Q: What surface does the nanobody cover on its target, a DUF3108 domain-containing protein from Bacteroidota?

Target: MKWLIIPLLIFPFMLSAQKEIKLKRRYLAKYEGTVPAYSMGSALEVVDVEETPITVTIGKRFIYTTIGDRKLQGTYKVMFEADKYYLLDATMTGQMVNERILVYKRGKRIARDGMYPQPLADLKKTRRRK

Starting nanobody: QVQLQESGGGLVQPGGSLRLSCSASGSFFRFFNFGWYRQALGKQRELVANITSDGSTYYIDSVKGRFTISRDNAKNMVYLQMNSLKPEDTAVYFCNASPLSFVVEEDDANYWGQGTQVTVSS

Here is the predicted structure of the unmutated complex.
Amino acid sequence: MKWLIIPLLIFPFMLSAQKEIKLKRRYLAKYEGTVPAYSMGSALEVVDVEETPITVTIGKRFIYTTIGDRKLQGTYKVMFEADKYYLLDATMTGQMVNERILVYKRGKRIARDGMYPQPLADLKKTRRRK
Amino acid sequence: QVQLQESGGGLVQPGGSLRLSCSASGSFFRFFNFGWYRQALGKQRELVANITSDGSTYYIDSVKGRFTISRDNAKNMVYLQMNSLKPEDTAVYFCNASPLSFVVEEDDANYWGQGTQVTVSS
């Protein structure tokens, strides 16, 4: 424990060595579902987005998402592990804000809370195991 | 794991005020979004107000301007200040915690308190 002995430089950097929580291998998989329909735009112009197929592939350090024809990739961290799920914080290339993903320990499913205004998507693990 | 306990309910006259408190246990409070829900007799539970982990708030139209949700991350507390209470506000009020942007009702990831009764009666 290394606190407050050095008056100027100690407080934020001495605790950065926390052990990384790793997602167990059984959850590293491809998941698929749909993003529900939603509306977006400004007060002057509203654009309706139809229900769209989504896939999310979770690897050891990387995450790959397809939404319709668009392909996204990024990295993730496990923010914490609860009894029934892991909470992931995903940094996707080209997005200003991160996505939250719950990986449920039972039911072979995830919930993806994407970039606003996209609604929550429920996805189920595909059966293509190797 | 998060455990929630509400307090501050009671009987109050129309136009009165109450402050509900929700005490949350566990080290994960700062990651959670919190909400107050209410359930009147014979009705389904409805959202009243929500506060995200970054402090953004949402209110249903019927309580805007009268109710204020707040959180204290240092004390692991969530509050609902209820002013100008009406008989229509009579319900059991529940605190909810969710790791997602809005509450996904009936999802195992959500945590609920036991509820506190609010009765607005002359």

A: Mostly beta strands, where the target's M79, F80, Y85, L87, L102 and Y104 offer hydrophobic surface beside its charged K84, R100 and D113. Numbering is sequential along each chain, not by an antibody scheme. All structures and outcomes here are computed predictions, untested by experiment.

Q: What is the expected binding outcome of F28W/F32Y/N33L/S101L?

A: Probably much weaker binding. Originally, the binder's F28 and F32 rest against target F80, N33 grazes target R100, and S101 hydrogen-bonds to target D113. The variant has no reliable placement. Larger side chains may crowd the interface, but none can be singled out.

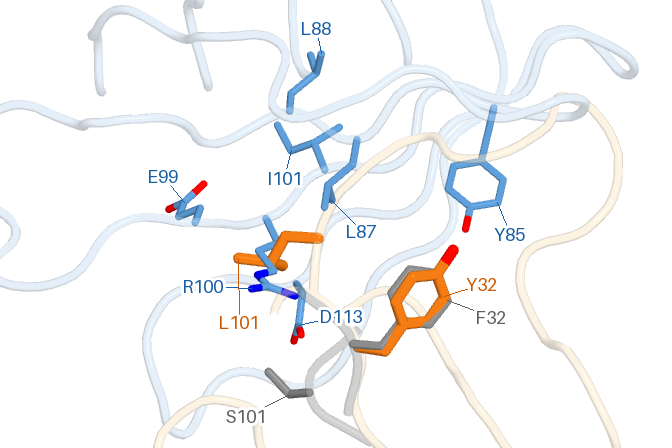
S101L and F32Y overlaid on the earlier pose near target R100 and D113, with old side chains gray, new ones orange and target residues blue. These views use one predicted model apiece and draw its polar contacts as dashes; the description keeps to bonds found in a majority of the models.

Q: Verdict on F31L/L100I/D107F/D108P?

A: Predicted to be strongly detrimental, with no dependable pose. The substitutions disturb the binder's contacts from F31 to target M79 and F80, L100 to target L102, D113 and L120, D107 to target Y104, and D108 to target K84. Even leucine to isoleucine changes shape, moving the branch next to the backbone.

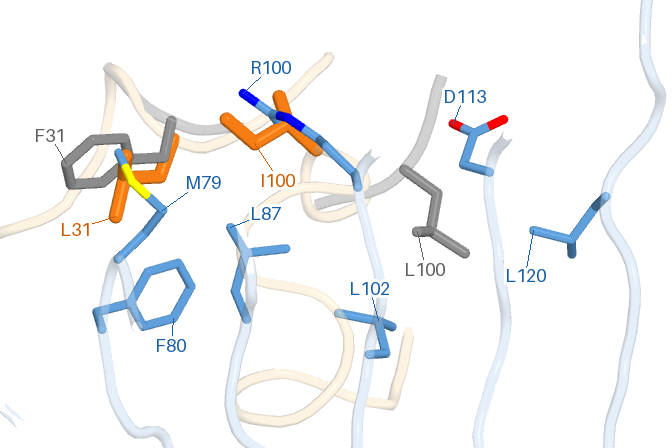
F31L and L100I overlaid on the earlier pose near target F80, L102 and L120.

Q: Does S53Y/D108P lose or gain affinity?

A: It gains considerably in the prediction and becomes the working design. In CDR2, Y53 trades serine's hydrogen bond to target R100 for packing, which suits arginine's flat end. In CDR3, P108 keeps contact with target K84 and adds target Y104, perhaps also stiffening the loop. Binder Y111 gains a hydrogen bond to target Y85. Either substitution could be responsible, but D108P alone evidently cannot explain the previous loss.

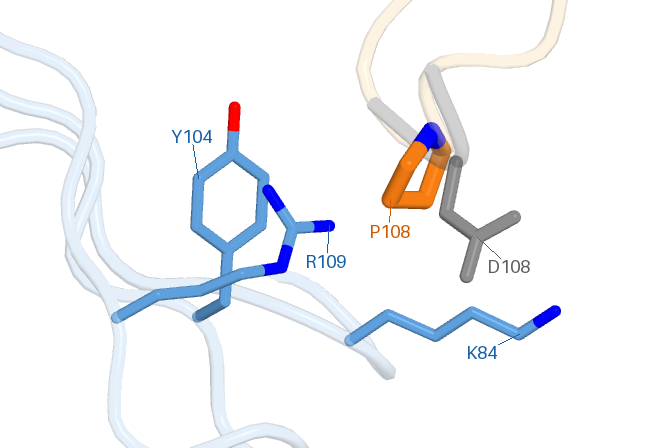
D108P beside target K84, Y104 and R109.

Q: What should Y53T/L100F do to binding?

A: Probably diminish it. The binder's small T53 hardly reaches target R100, where tyrosine packed. Binder F100 still meets target L102 and L120 but loses D113, suggesting that a rigid ring fits less well than leucine.

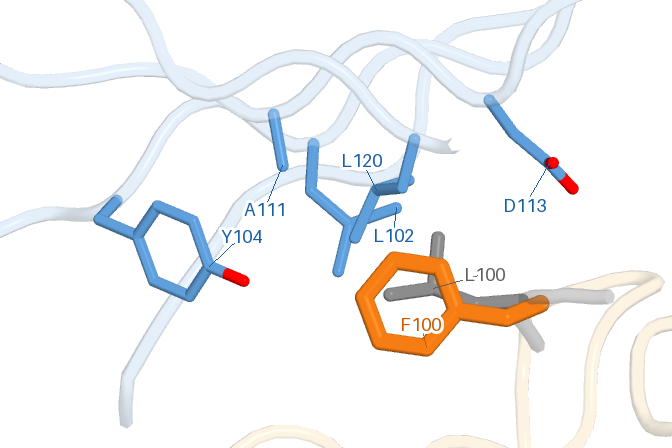
L100F among target L102, D113 and L120.

Q: And the verdict on F28G/F31Y/Y53S/P99L?

A: Predicted to be about neutral, so the working design stays. Binder Y31 adds contact with target L87 and a hydrogen bond to the target's M79 backbone, while binder L99 reaches target Y85. However, the binder's G28 and F32 largely let go of target F80, and S53 swaps packing on target R100 for a hydrogen bond. Gains and losses may cancel.

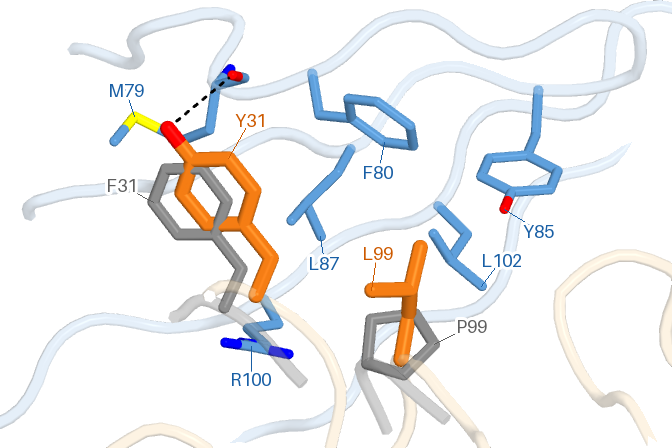
F31Y and P99L near target M79, Y85 and L87.

Q: Is affinity gained or lost with F31R/A109G?

A: Much is predicted to be lost, and no pose is trustworthy. Arginine replaces the binder's ring against target M79 and F80, bringing positive charge near target R100. Glycine removes the methyl touching target Y85 and may loosen CDR3.

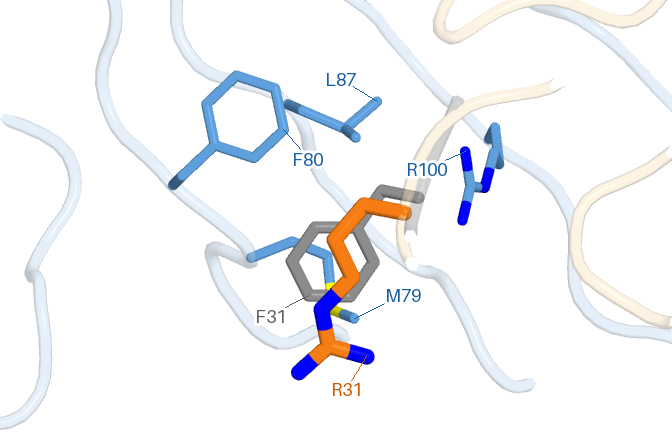
F31R near target M79, F80 and R100.

Q: What is expected of P108A/Y111F?

A: Probably far weaker binding. Binder A108 has no lasting contact where proline met target K84 and Y104, and F111 lacks the hydroxyl that bonded to target Y85. Binder D107 also stops packing against target Y104, suggesting that this stretch of CDR3 depends on proline's shape, the hydroxyl, or both.

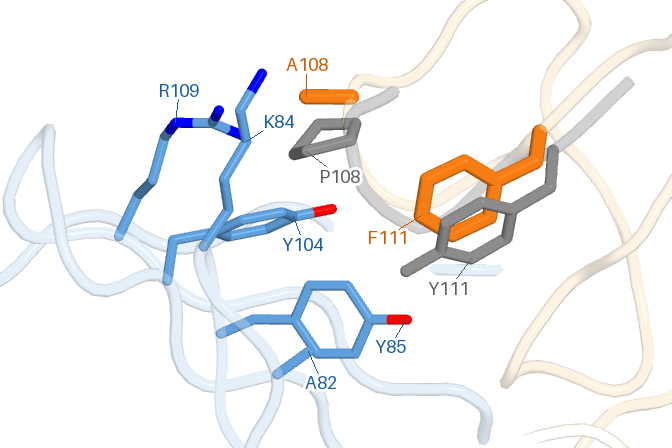
P108A and Y111F near target K84, Y85 and Y104.

Q: Verdict on L100Y/D107S/A109E/Y111K?

A: Strongly detrimental in the model, which finds no convincing placement. Binder positions 109 and 111 become charged where they met the target's aromatic Y85, position 107 loses the carboxylate facing target Y104, and position 100 grows bulkier beside target L102. Any of these could contribute.

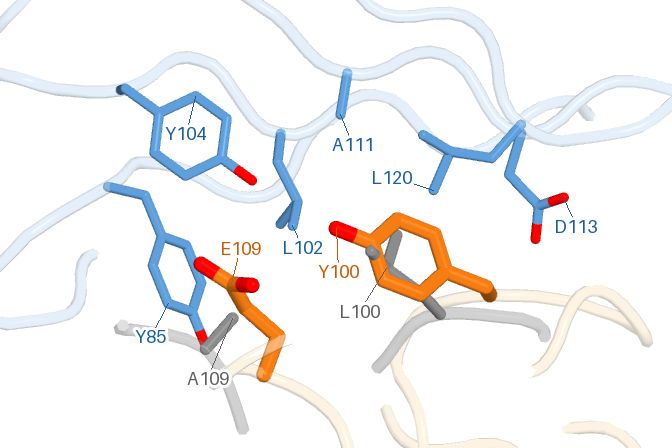
L100Y and A109E near target Y85, L102 and L120.

Q: Does F28N/P99R/L100I/P108L gain or lose against the working design?

A: It is predicted to lose heavily, with its pose uncertain. The binder gives up a ring against target F80, puts a charge where P99 met target L87 and L102, reshapes its neighbor L100, and drops the proline against target K84 and Y104. Burying arginine near target R100 could be especially costly.

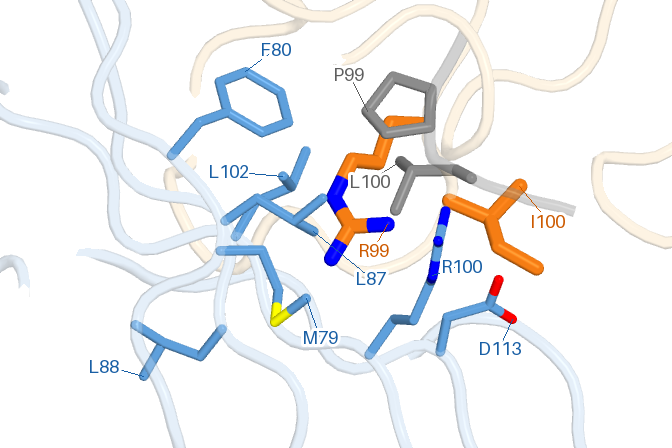
L100I and P99R overlaid on the earlier pose near target L87, R100 and L102.

Q: What is the expected outcome of F28G/F31Y/P99M/V104R?

A: Probably improved binding, and this becomes the working design. Binder R104 forms a salt bridge with target D122, hydrogen-bonds to target Y104 and lies along target L120, which valine only brushed, although the target's like-charged R109 is close. The binder's flexible M99 gives up target L87 but reaches F80 and Y85, while binder Y31 picks up target L87. These additions seem to outweigh the packing on target F80 lost at binder positions 28 and 32.

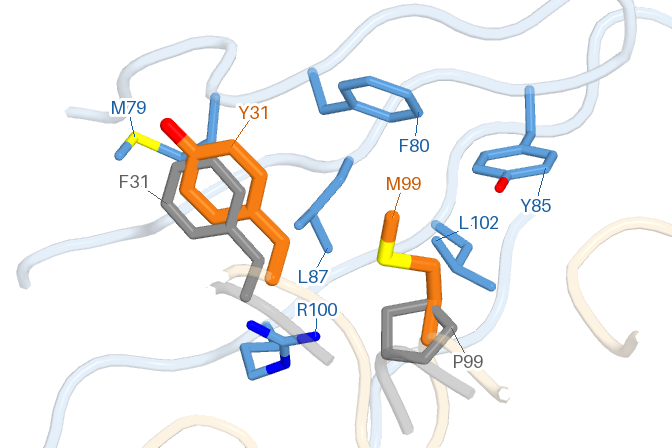
P99M and F31Y near target F80, Y85 and L87.

Q: Your verdict on S27I/N33T/Y53K/L100F?

A: Predicted to be very detrimental. Binder I27 gains packing against target F80 and T33 makes no steady contact, but K53 sets a positive charge beside target R100. Binder F100 again loses target D113, and the hydrogen bonds from binder S101 to target D113 and binder R104 to target Y104 disappear. Repulsion and a displaced CDR3 are plausible causes.

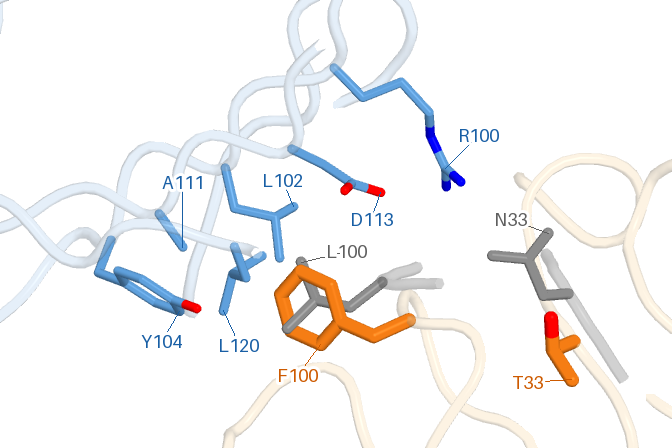
L100F and N33T near target R100, L102 and D113.

Q: Does N33E/L100E/F102V/R104Y lose or gain affinity?

A: It loses a great deal in the prediction, and no pose is credible. Binder position 33 had no steady contact, but E100 brings negative charge to a leucine-lined site beside target D113. Binder V102 shrinks a side chain touching target L120, and tyrosine cannot replace arginine's salt bridge to target D122.

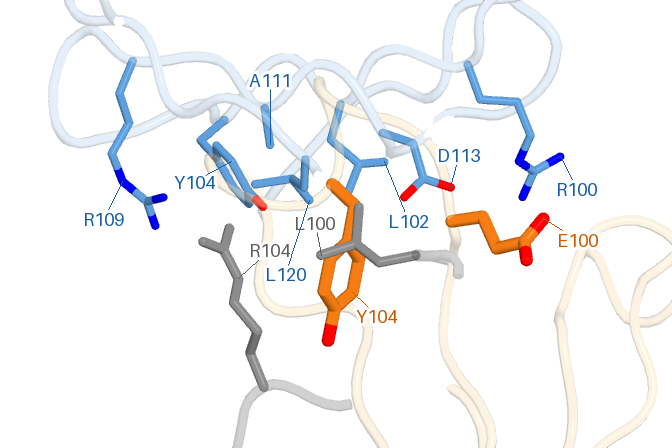
L100E and R104Y overlaid on the earlier pose near target Y104, D113 and L120.

Q: What binding is expected from S27V/D107L/P108Y/A109M?

A: Probably much weaker, again without a reliable pose. Binder S27 only skimmed target F80, whereas D107, P108 and A109 sat against target Y104, K84 and Y85. Enlarging them may overfill that space, and leucine cannot make aspartate's hydrogen bond.

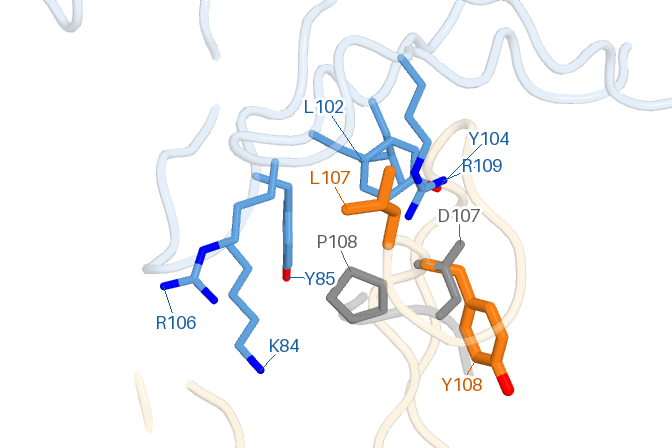
D107L and P108Y overlaid on the earlier pose near target K84, Y85 and Y104.

Q: Verdict on S27G/D54G/S101A/F102L?

A: Predicted to be beneficial, so it is the new working design. Binder A101 loses serine's side-chain hydrogen bond to target D113 but keeps the backbone one, and binder L102 leaves target L120. Neither glycine makes a firm contact. Elsewhere, binder M99 adds target L87 and binder A109 adds target L102. The loops may settle better, but the substituted residues' own contacts do not explain the gain.

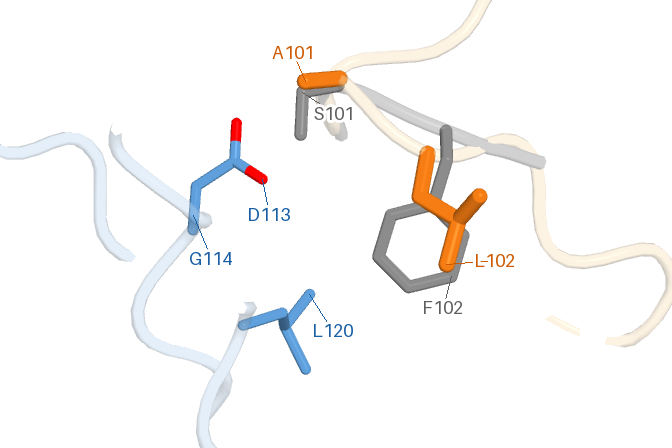
S101A and F102L near target D113, G114 and L120.

Q: Is G27S/Y31F/M99P/R104V a gain or a loss in affinity?

A: A large predicted loss. Restoring these starting residues takes binder position 31 off target L87 and position 99 off target F80 and Y85. Binder V104 loses all of arginine's steady contacts, and S27 makes none. Binder F32 returns to target F80, apparently without compensating.

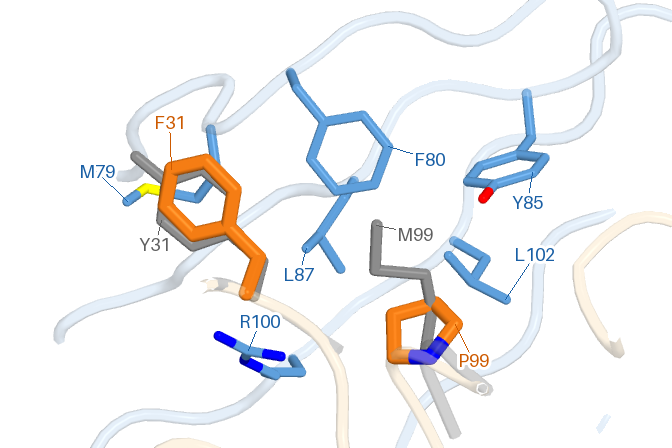
M99P and Y31F near target F80, Y85 and L87.

Q: What is the expected binding outcome of Y53S/R104V?

A: Probably diminished binding. Binder S53 hydrogen-bonds to target R100 instead of packing against it, and binder V104 loses the bonds to target D122 and Y104. The drop is smaller than the previous one, hinting that the binder's Y31 and M99 also help, though these variants differ at positions 27 and 53 too.

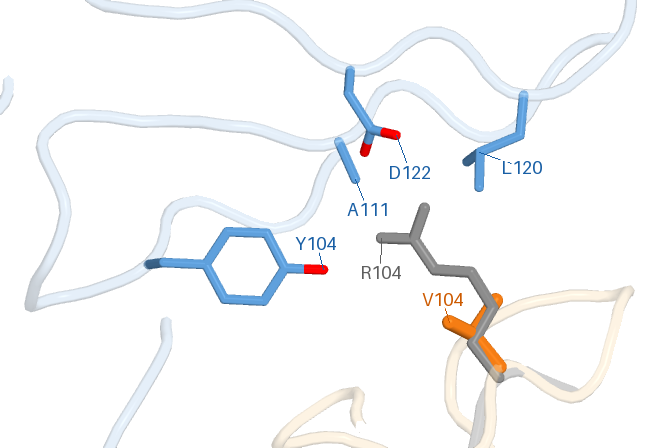
R104V near target Y104, L120 and D122.

Q: Which design is best overall?

A: The working design, carrying S27G/F28G/F31Y/S53Y/D54G/P99M/S101A/F102L/V104R/D108P. It is predicted to bind far better than the start, with a confidently modelled interface.

Final nanobody: QVQLQESGGGLVQPGGSLRLSCSASGGGFRYFNFGWYRQALGKQRELVANITYGGSTYYIDSVKGRFTISRDNAKNMVYLQMNSLKPEDTAVYFCNASMLALVREEDPANYWGQGTQVTVSS

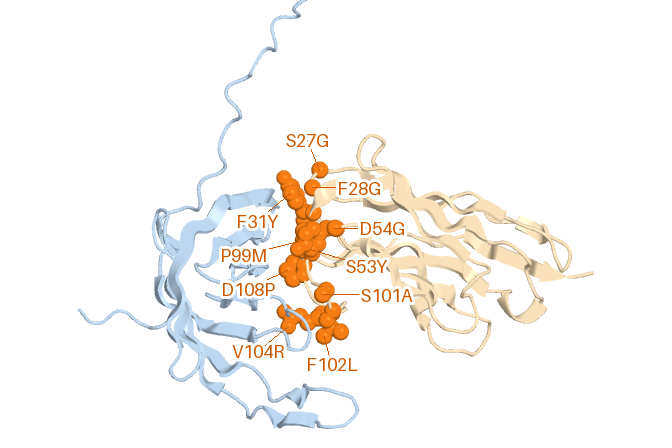
The whole final complex, with the target pale blue, the binder pale orange and side chains that differ from the start as orange spheres.

Q: What does this target want from a binder?

A: The predictions favor covering the target's hydrophobic patch at M79, F80, Y85, L87 and L102 with binder Y31 and M99, an aromatic ring and a flexible nonpolar chain, both with backbone bonds to target R100. Tyrosine at binder position 53 suits that same arginine. Binder position 100 seems to want leucine against target L102 and L120, while a small residue at 101 keeps a backbone bond to target D113.

Further along CDR3, they favor arginine at 104 for target D122, aspartate at 107 and proline at 108 against target Y104, and alanine at 109 and tyrosine at 111 against target Y85. The binder's starting F28 and F102 appear dispensable.

They disfavor positive charge near target R100, charge against the hydrophobic patch, replacing binder L100, and extra bulk at binder positions 107 to 109. Since every variant combines substitutions, each single-position preference remains an inference.